# Side-chain swaps in a nanobody directed at archaeal ribosomal protein uL29

The surface that the starting nanobody covered on uL29, a protein of the archaeal large ribosomal subunit, was largely helical and rich in glutamate and lysine. All complexes were predicted structures, and every effect on binding was judged from their computed interfaces rather than measured.

Target sequence: MVLLRNSEIMEMSEKVMQEKLIEMRKELLTEYTKLSAGGVAENAGKLSEMKKTIARIKTIGGIKGYKING

Starting nanobody: QVQLVESGGGLVQAGGSLRLSCAASGRTFSLYAMGWFRQAPGKEREIVGAINDLNERTYYADSVRGRVTISRDYAQNTVYLQMNSLKPEDTAVYYCAAGTSRDRRGILSESGYNYWGQGTQVTVSS

Here is the predicted structure of the unmutated complex.
Amino acid sequence: MVLLRNSEIMEMSEKVMQEKLIEMRKELLTEYTKLSAGGVAENAGKLSEMKKTIARIKTIGGIKGYKING
Amino acid sequence: QVQLVESGGGLVQAGGSLRLSCAASGRTFSLYAMGWFRQAPGKEREIVGAINDLNERTYYADSVRGRVTISRDYAQNTVYLQMNSLKPEDTAVYYCAAGTSRDRRGILSESGYNYWGQGTQVTVSS
Repeated sequence: MVLLRNSEIMEMSEKVMQEKLIEMRKELLTEYTKLSAGGVAENAGKLSEMKKTIARIKTIGGIKGYKING
Repeated sequence: QVQLVESGGGLVQAGGSLRLSCAASGRTFSLYAMGWFRQAPGKEREIVGAINDLNERTYYADSVRGRVTISRDYAQNTVYLQMNSLKPEDTAVYYCAAGTSRDRRGILSESGYNYWGQGTQVTVSS
């Protein structure tokens, strides 16, 4: 999973924020599905970083007045 | 973890136009900057242009400026290279690449890209 710094998130357009959120949430769902089936998440640190990144995108998008999903 | 497949190459007469496509498969397409490179026979592979993953800013080599346009389609996981006013010196194998570089120096360098397609041949005849 690619890490996004706050400075990089601040450079994102509204369109890109929306597309990245969609894609990152799909990836989280995939990892949760693996855990529900009795598997082990490929990387627990990756899951935590994805959640943090989603939260940062939503926070920065809100500050900018963007209307992004979620 | 991303696979790239170029298409749309072929033979075209000078002055013509051609659109190359780069289909990405795998996860996290939206998180990659995408670049187009080309390699003519006997020459080093060189940048043609790139599009970043933050705000879709585009970068073009001087040799093609004004004649090419890069765009990306998130619904189809595809990046396009539209080439117009083609010249015989544009003859090369064109490669699509994906990477995580976000600054100008990295996005214009081969070292800024981790995944590469196998290339598509473009031949411009006069």

Residues were numbered sequentially along each chain, not by an antibody scheme. Initially, the binder's CDR1 loop lay along target Glu19 to Thr30, CDR2 spanned target Glu8 to Lys20, and CDR3 reached target Glu8. At each step, one or more swaps were made in the parent sequence, the best design so far, which was replaced only when a variant was predicted to be better.

## 1. Arg27→Lys/Glu56→Trp

The binder bearing Arg27→Lys/Glu56→Trp was predicted to engage the target far less tightly than the parent sequence. In CDR1, Arg27 had rested against target Glu27 and hydrogen-bonded to target Thr30, while Glu56 in CDR2 had formed a salt bridge with target Lys15. Lysine preserved the first charge and tryptophan removed the second, but the variant could not be reliably placed, and neither swap could be singled out.

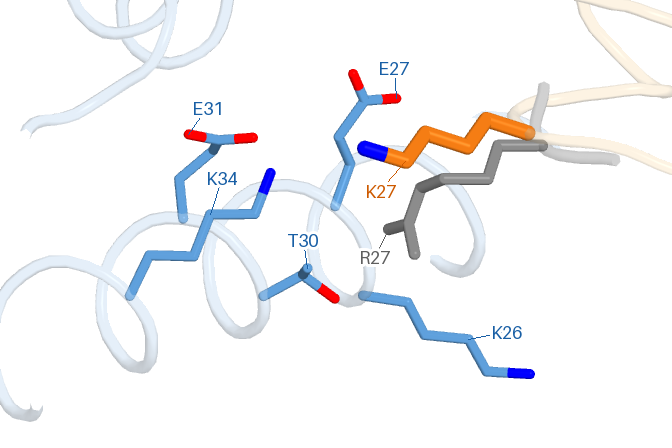
Arg27→Lys, overlaid on the earlier pose near target Glu27, Thr30 and Glu31, with the old side chain gray, the new one orange and target residues blue. In every panel, a dashed line is a polar contact in that particular model; the text counts only contacts that most of the models share.

## 2. Leu31→Phe/Leu54→Ala

Predicted binding after Leu31→Phe/Leu54→Ala was on par with that of the parent sequence, which was retained. The new ring in CDR1 extended the contact with target Lys20 to Val2, Leu4 and Met24. In CDR2, alanine still touched target Glu8 and Met12 but lost packing on Glu11 and a backbone hydrogen bond to Ser13. Gain and loss may have cancelled.

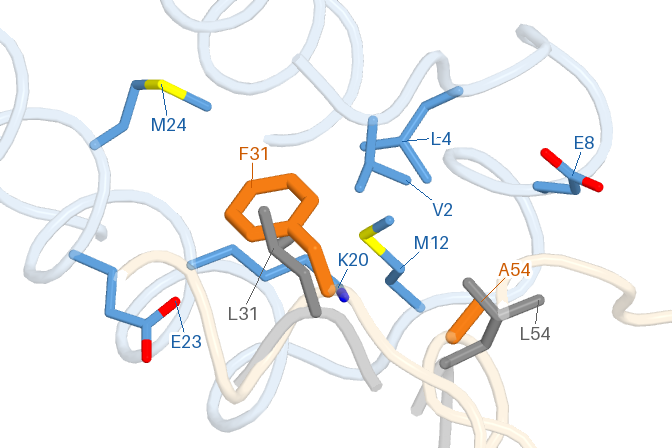
Leu31→Phe/Leu54→Ala with target Val2, Leu4, Glu8, Met12, Lys20 and Met24.

## 3. Glu56→Leu

With Glu56→Leu introduced, the computed affinity fell sharply. Leucine could not replace the salt bridge to target Lys15, and no dependable pose emerged. Both hydrophobic replacements at this position had now accompanied large losses, suggesting that the starting pose relied on the carboxylate.

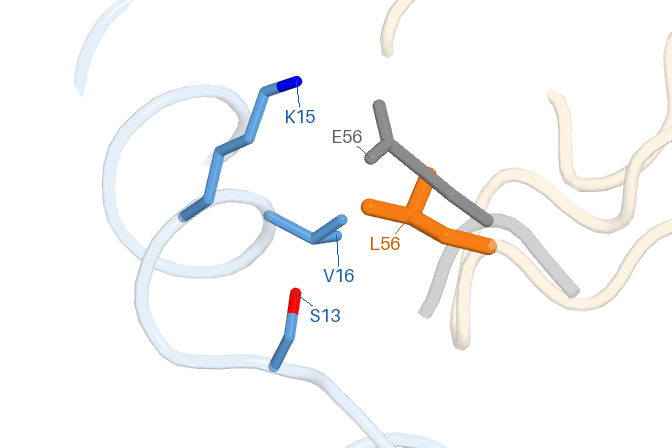
Glu56→Leu, overlaid on the earlier pose near target Ser13, Lys15 and Val16.

## 4. Leu54→His

Following Leu54→His, the modelled complex was less stable. Leucine had packed against target Glu8, Glu11 and Met12. A flat, polar imidazole may have fitted that patch less well, although the pose was too uncertain to show how.

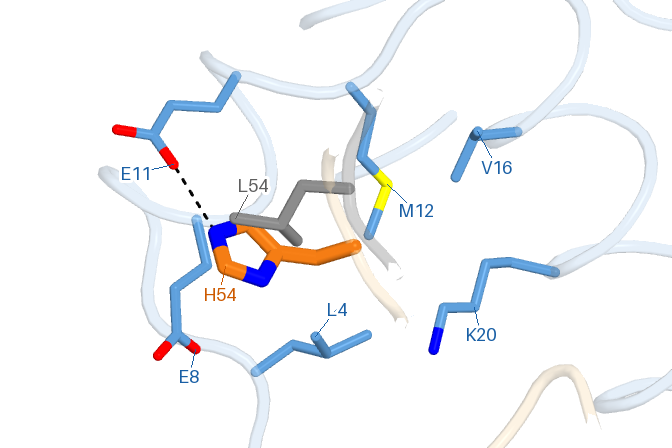
Leu54→His with target Glu8, Glu11 and Met12.

## 5. Asn55→Thr

The Asn55→Thr variant was predicted to lose much of its affinity. This CDR2 asparagine had hydrogen-bonded to the backbone of target Glu11. The shorter, β-branched threonine might have missed that bond or altered the loop, but there was no trustworthy pose in which to check.

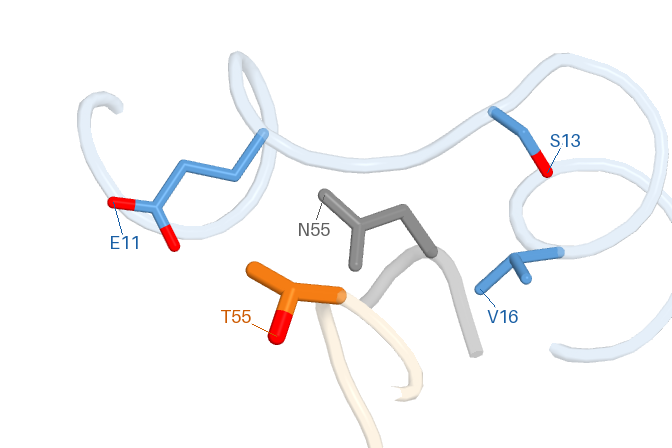
Asn55→Thr with target Glu11, Ser13 and Val16.

## 6. Asp53→Leu

The Asp53→Leu mutant looked like an improvement in the prediction and became the parent sequence. Aspartate in CDR2 had held target Lys20 through a salt bridge and a backbone hydrogen bond, whereas leucine only grazed target Val16. The binder shifted, however. Its Thr28 gained a hydrogen bond to target Glu23, and its Phe29 gained packing on that glutamate and a backbone hydrogen bond to target Lys20. Binder Leu54 lost its hold on target Glu11 and Ser13. The benefit probably came from this repositioning, since the leucine itself contacted so little.

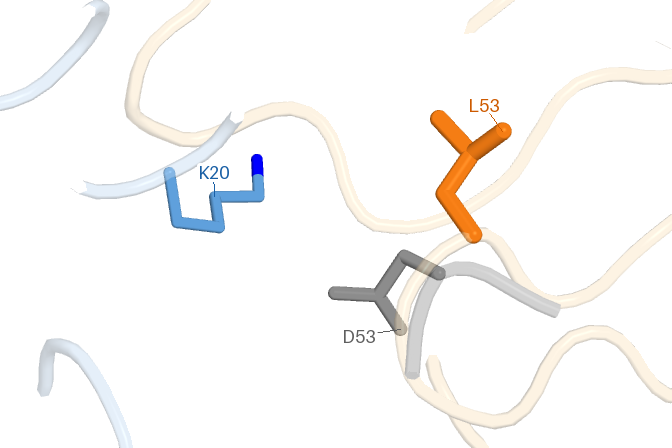
Asp53→Leu with target Lys20.

## 7. Arg102→Lys

The binder bearing Arg102→Lys was expected to engage the target much less tightly than the parent sequence. This CDR3 arginine had both paired with target Glu8 and hydrogen-bonded to the backbone of target Leu3. Lysine kept only the first of these and leaned on target Glu11. The pose moved, costing binder Arg27 a salt bridge with target Glu27. Charge alone seemed insufficient, perhaps because bridging two partners required arginine's broad guanidinium group.

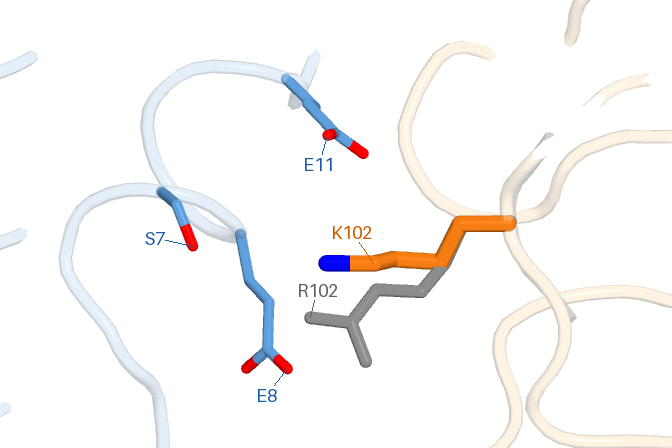
Arg102→Lys, with the old binder overlaid on the new pose near target Ser7, Glu8 and Glu11.

## 8. Leu54→Asp/Arg57→Thr

Modelled binding after Leu54→Asp/Arg57→Thr was far worse than that of the parent sequence. Leu54 had been sitting against target Leu4, Glu8 and Met12, and binder Arg57 had only brushed target Glu11. Adding an acid and removing a base near these glutamates was plausibly repulsive, but the pose was unresolved and the two effects were not separated.

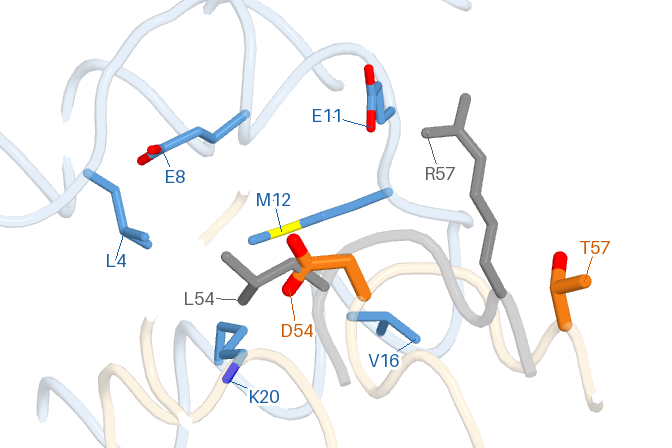
Leu54→Asp/Arg57→Thr with target Leu4, Glu8, Glu11 and Met12.

## 9. Phe29→Tyr/Tyr32→Phe

With Phe29→Tyr/Tyr32→Phe introduced, the predicted affinity rose, and both CDR1 swaps were carried forward. Tyr29 kept the ring's packing on target Glu23, Met24, Glu27 and Lys46, reached target Leu3, and added a hydrogen bond to that lysine. Phe32 gave up a hydrogen bond to the target Leu3 backbone but packed on target Lys20 as well as Leu4. The new hydroxyl and the extra packing could each have contributed.

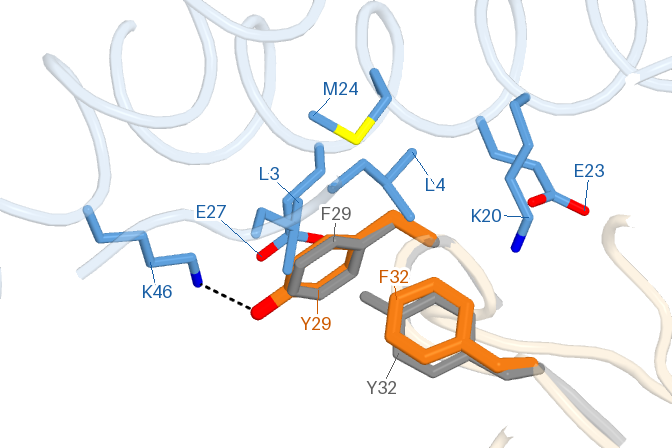
Phe29→Tyr/Tyr32→Phe with target Leu3, Leu4, Lys20, Met24 and Lys46.

## 10. Leu54→Gln

Following Leu54→Gln, the complex was predicted to be less stable. Glutamine kept target Met12 but lost target Leu4 and Glu8, and binder Phe32 slipped from target Lys20 toward Glu8. As with histidine, a polar side chain appeared to be a poor substitute on this partly hydrophobic patch.

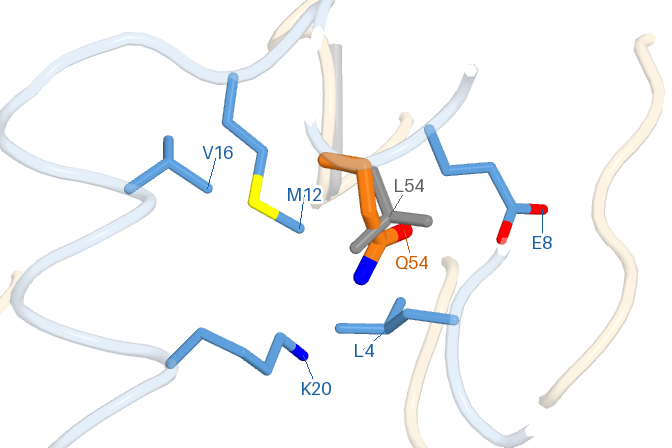
Leu54→Gln with target Leu4, Glu8 and Met12.

## 11. Phe32→Tyr/Leu54→Phe

The Phe32→Tyr/Leu54→Phe variant suffered a large loss of computed affinity. Phe54 spread further than leucine, adding target Glu11, Ser13 and Lys20. Tyr32, however, left target Leu4 and Lys20 and scarcely reached Glu11, while binder Tyr29 lost target Lys46. The wider contact in CDR2 apparently did not make up for the loosening of CDR1.

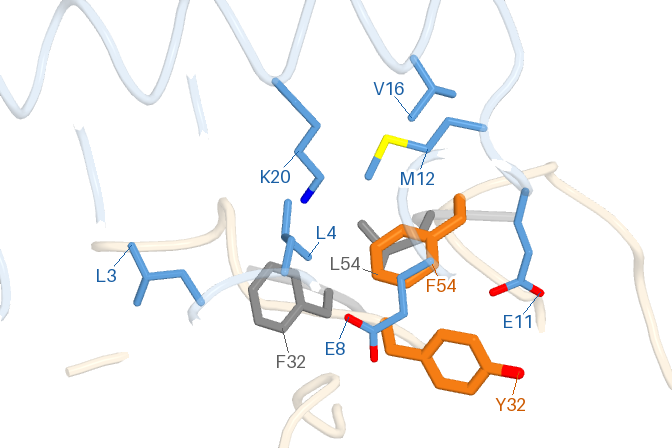
Phe32→Tyr/Leu54→Phe with target Leu4, Glu8, Glu11, Met12 and Lys20.

## 12. Arg27→Thr/Tyr29→Phe/Asn55→Thr

In the model, the Arg27→Thr/Tyr29→Phe/Asn55→Thr mutant looked like a major setback. Arg27 had by then formed salt bridges with target Glu27 and Glu31, and threonine made neither. Phe29 packed as tyrosine had but could not hydrogen-bond to target Lys46. Thr55 rested on target Glu11, although this swap had already been unfavorable alone in the starting design. Any of the three could have contributed.

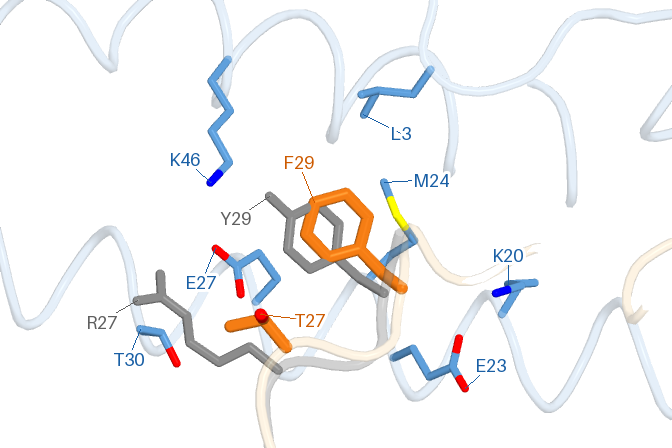
Arg27→Thr and Tyr29→Phe with target Met24, Glu27, Thr30 and Lys46.

## 13. Arg27→Val/Leu53→Asn

The binder bearing Arg27→Val/Leu53→Asn was predicted to engage the target far more weakly than the parent sequence. Short, uncharged valine lost both salt bridges, while Asn53, like leucine, made only glancing contact with target Val16. CDR1 also lost bonds to target Lys20 and Lys46. The missing arginine was the more visible cause, though it was not isolated.

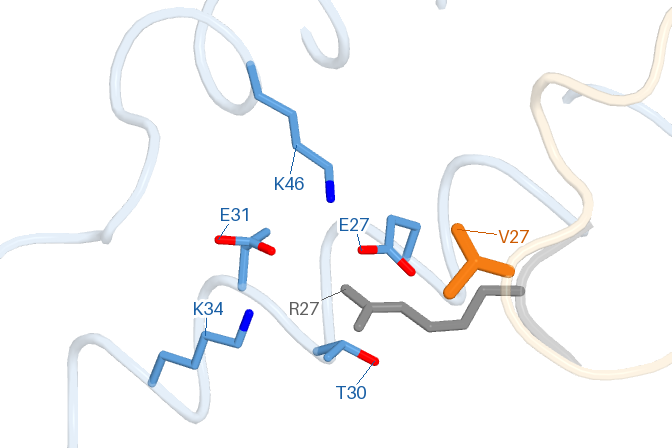
Arg27→Val with target Glu27, Glu31, Lys34 and Lys46.

## 14. Thr28→Gln/Tyr29→Gly/Leu53→Ile

Computed binding after Thr28→Gln/Tyr29→Gly/Leu53→Ile was worse than that of the parent sequence. Gln28 did not reproduce threonine's hydrogen bond to target Glu23. Glycine shed all the ring's contacts, leaving only a backbone hydrogen bond to target Lys20, and Ile53 remained peripheral. The stripped-down CDR1 offered the likeliest explanation.

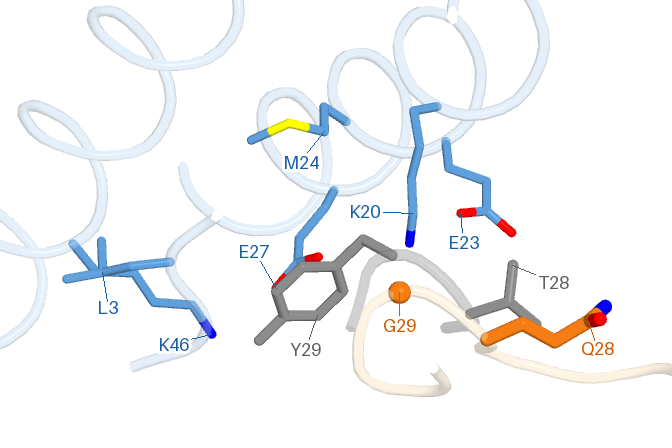
Thr28→Gln and Tyr29→Gly with target Lys20, Glu23, Met24, Glu27 and Lys46.

## 15. Arg27→Met/Leu53→Val

With Arg27→Met/Leu53→Val introduced, the expected affinity fell. Methionine packed against target Glu27 but could form no salt bridge, and Val53 hardly met target Val16. The decline was smaller than with threonine or valine at position 27, perhaps because a long side chain preserved some packing, although the accompanying swaps differed.

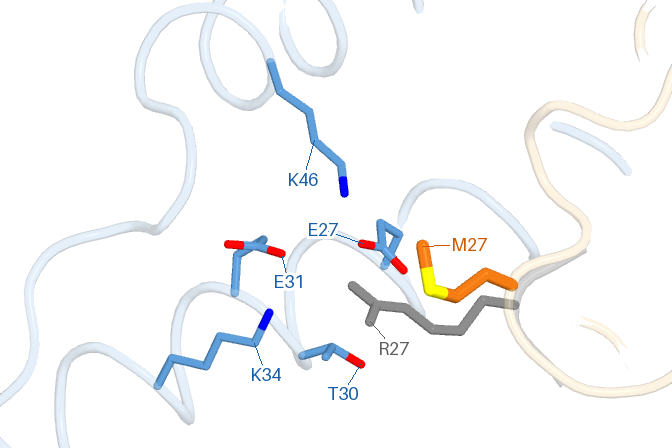
Arg27→Met with target Glu27, Thr30 and Glu31.

## 16. Tyr29→Phe/Leu54→Phe

Following Tyr29→Phe/Leu54→Phe, the modelled complex was much less stable. Phe29 lost target Glu27 and Lys46, including the hydrogen bond, and Phe54 kept target Glu8 and Met12 but missed Leu4. Binder Phe32 also left target Lys20. Each swap had now appeared in two large predicted losses, though never alone.

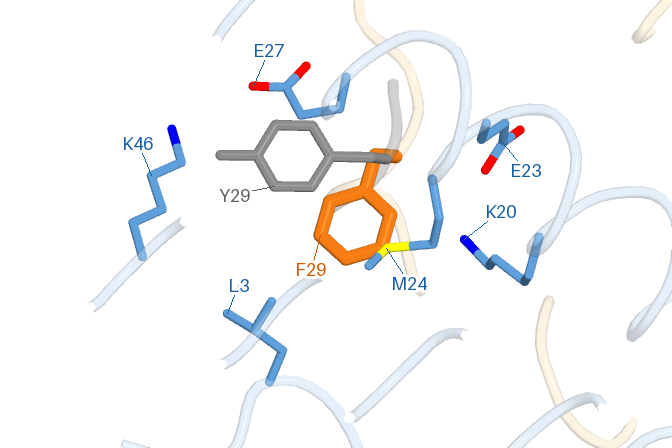
Tyr29→Phe with target Leu3, Glu23, Met24, Glu27 and Lys46.

## 17. Thr28→Arg/Leu31→Met/Leu54→Ile

The Thr28→Arg/Leu31→Met/Leu54→Ile variant was predicted to gain affinity, and all three swaps were kept. Arg28 replaced a hydrogen bond to target Glu23 with salt bridges to both Glu19 and Glu23, despite the nearby target Lys26. Met31 retained a backbone hydrogen bond to target Lys20, and Ile54 matched leucine's packing. A few contacts lapsed, including the backbone bond from binder Tyr29 to target Lys20. The new charge pairs were a plausible source of the gain, but were not tested separately.

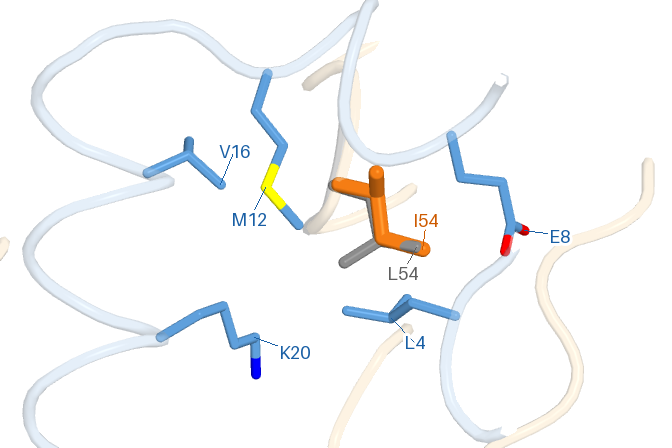
Leu54→Ile with target Leu4, Glu8 and Met12.

## What the target favored

The design from step 17 was the best overall. It combined Thr28→Arg/Phe29→Tyr/Leu31→Met/Tyr32→Phe/Asp53→Leu/Leu54→Ile and was predicted to bind far better than the starting nanobody, with moderate confidence in the interface.

Final nanobody: QVQLVESGGGLVQAGGSLRLSCAASGRRYSMFAMGWFRQAPGKEREIVGAINLINERTYYADSVRGRVTISRDYAQNTVYLQMNSLKPEDTAVYYCAAGTSRDRRGILSESGYNYWGQGTQVTVSS

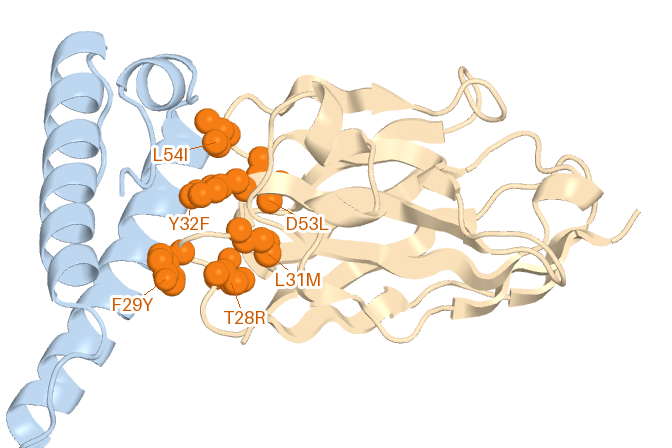
The final complex, with the target pale blue, the binder pale orange and side chains that differ from the start shown as orange spheres.

The predictions favored arginines facing the target's glutamates: binder Arg27 against target Glu27 and Glu31, binder Arg28 against target Glu19 and Glu23, and binder Arg102 against target Glu8 and the Leu3 backbone. Framework Arg72 also paired with target Glu19. Aromatic rings carried much of the packing, with tyrosine at binder position 29 covering target Met24 and bonding to Lys46, and phenylalanine at position 32 resting on target Leu3, Leu4 and Lys20. Binder position 54 did best with leucine or isoleucine against target Leu4, Glu8 and Met12, and position 53 did better with leucine than with aspartate, despite the lost salt bridge.

The clearest swaps to avoid, each predicted to be unfavorable alone, were lysine at binder position 102, histidine or glutamine at 54, and, in the starting pose, threonine at 55 or leucine at 56. On evidence from combined swaps only, the predictions also disfavored replacing binder Arg27, removing the hydroxyl or ring of Tyr29, and placing aspartate or phenylalanine at 54.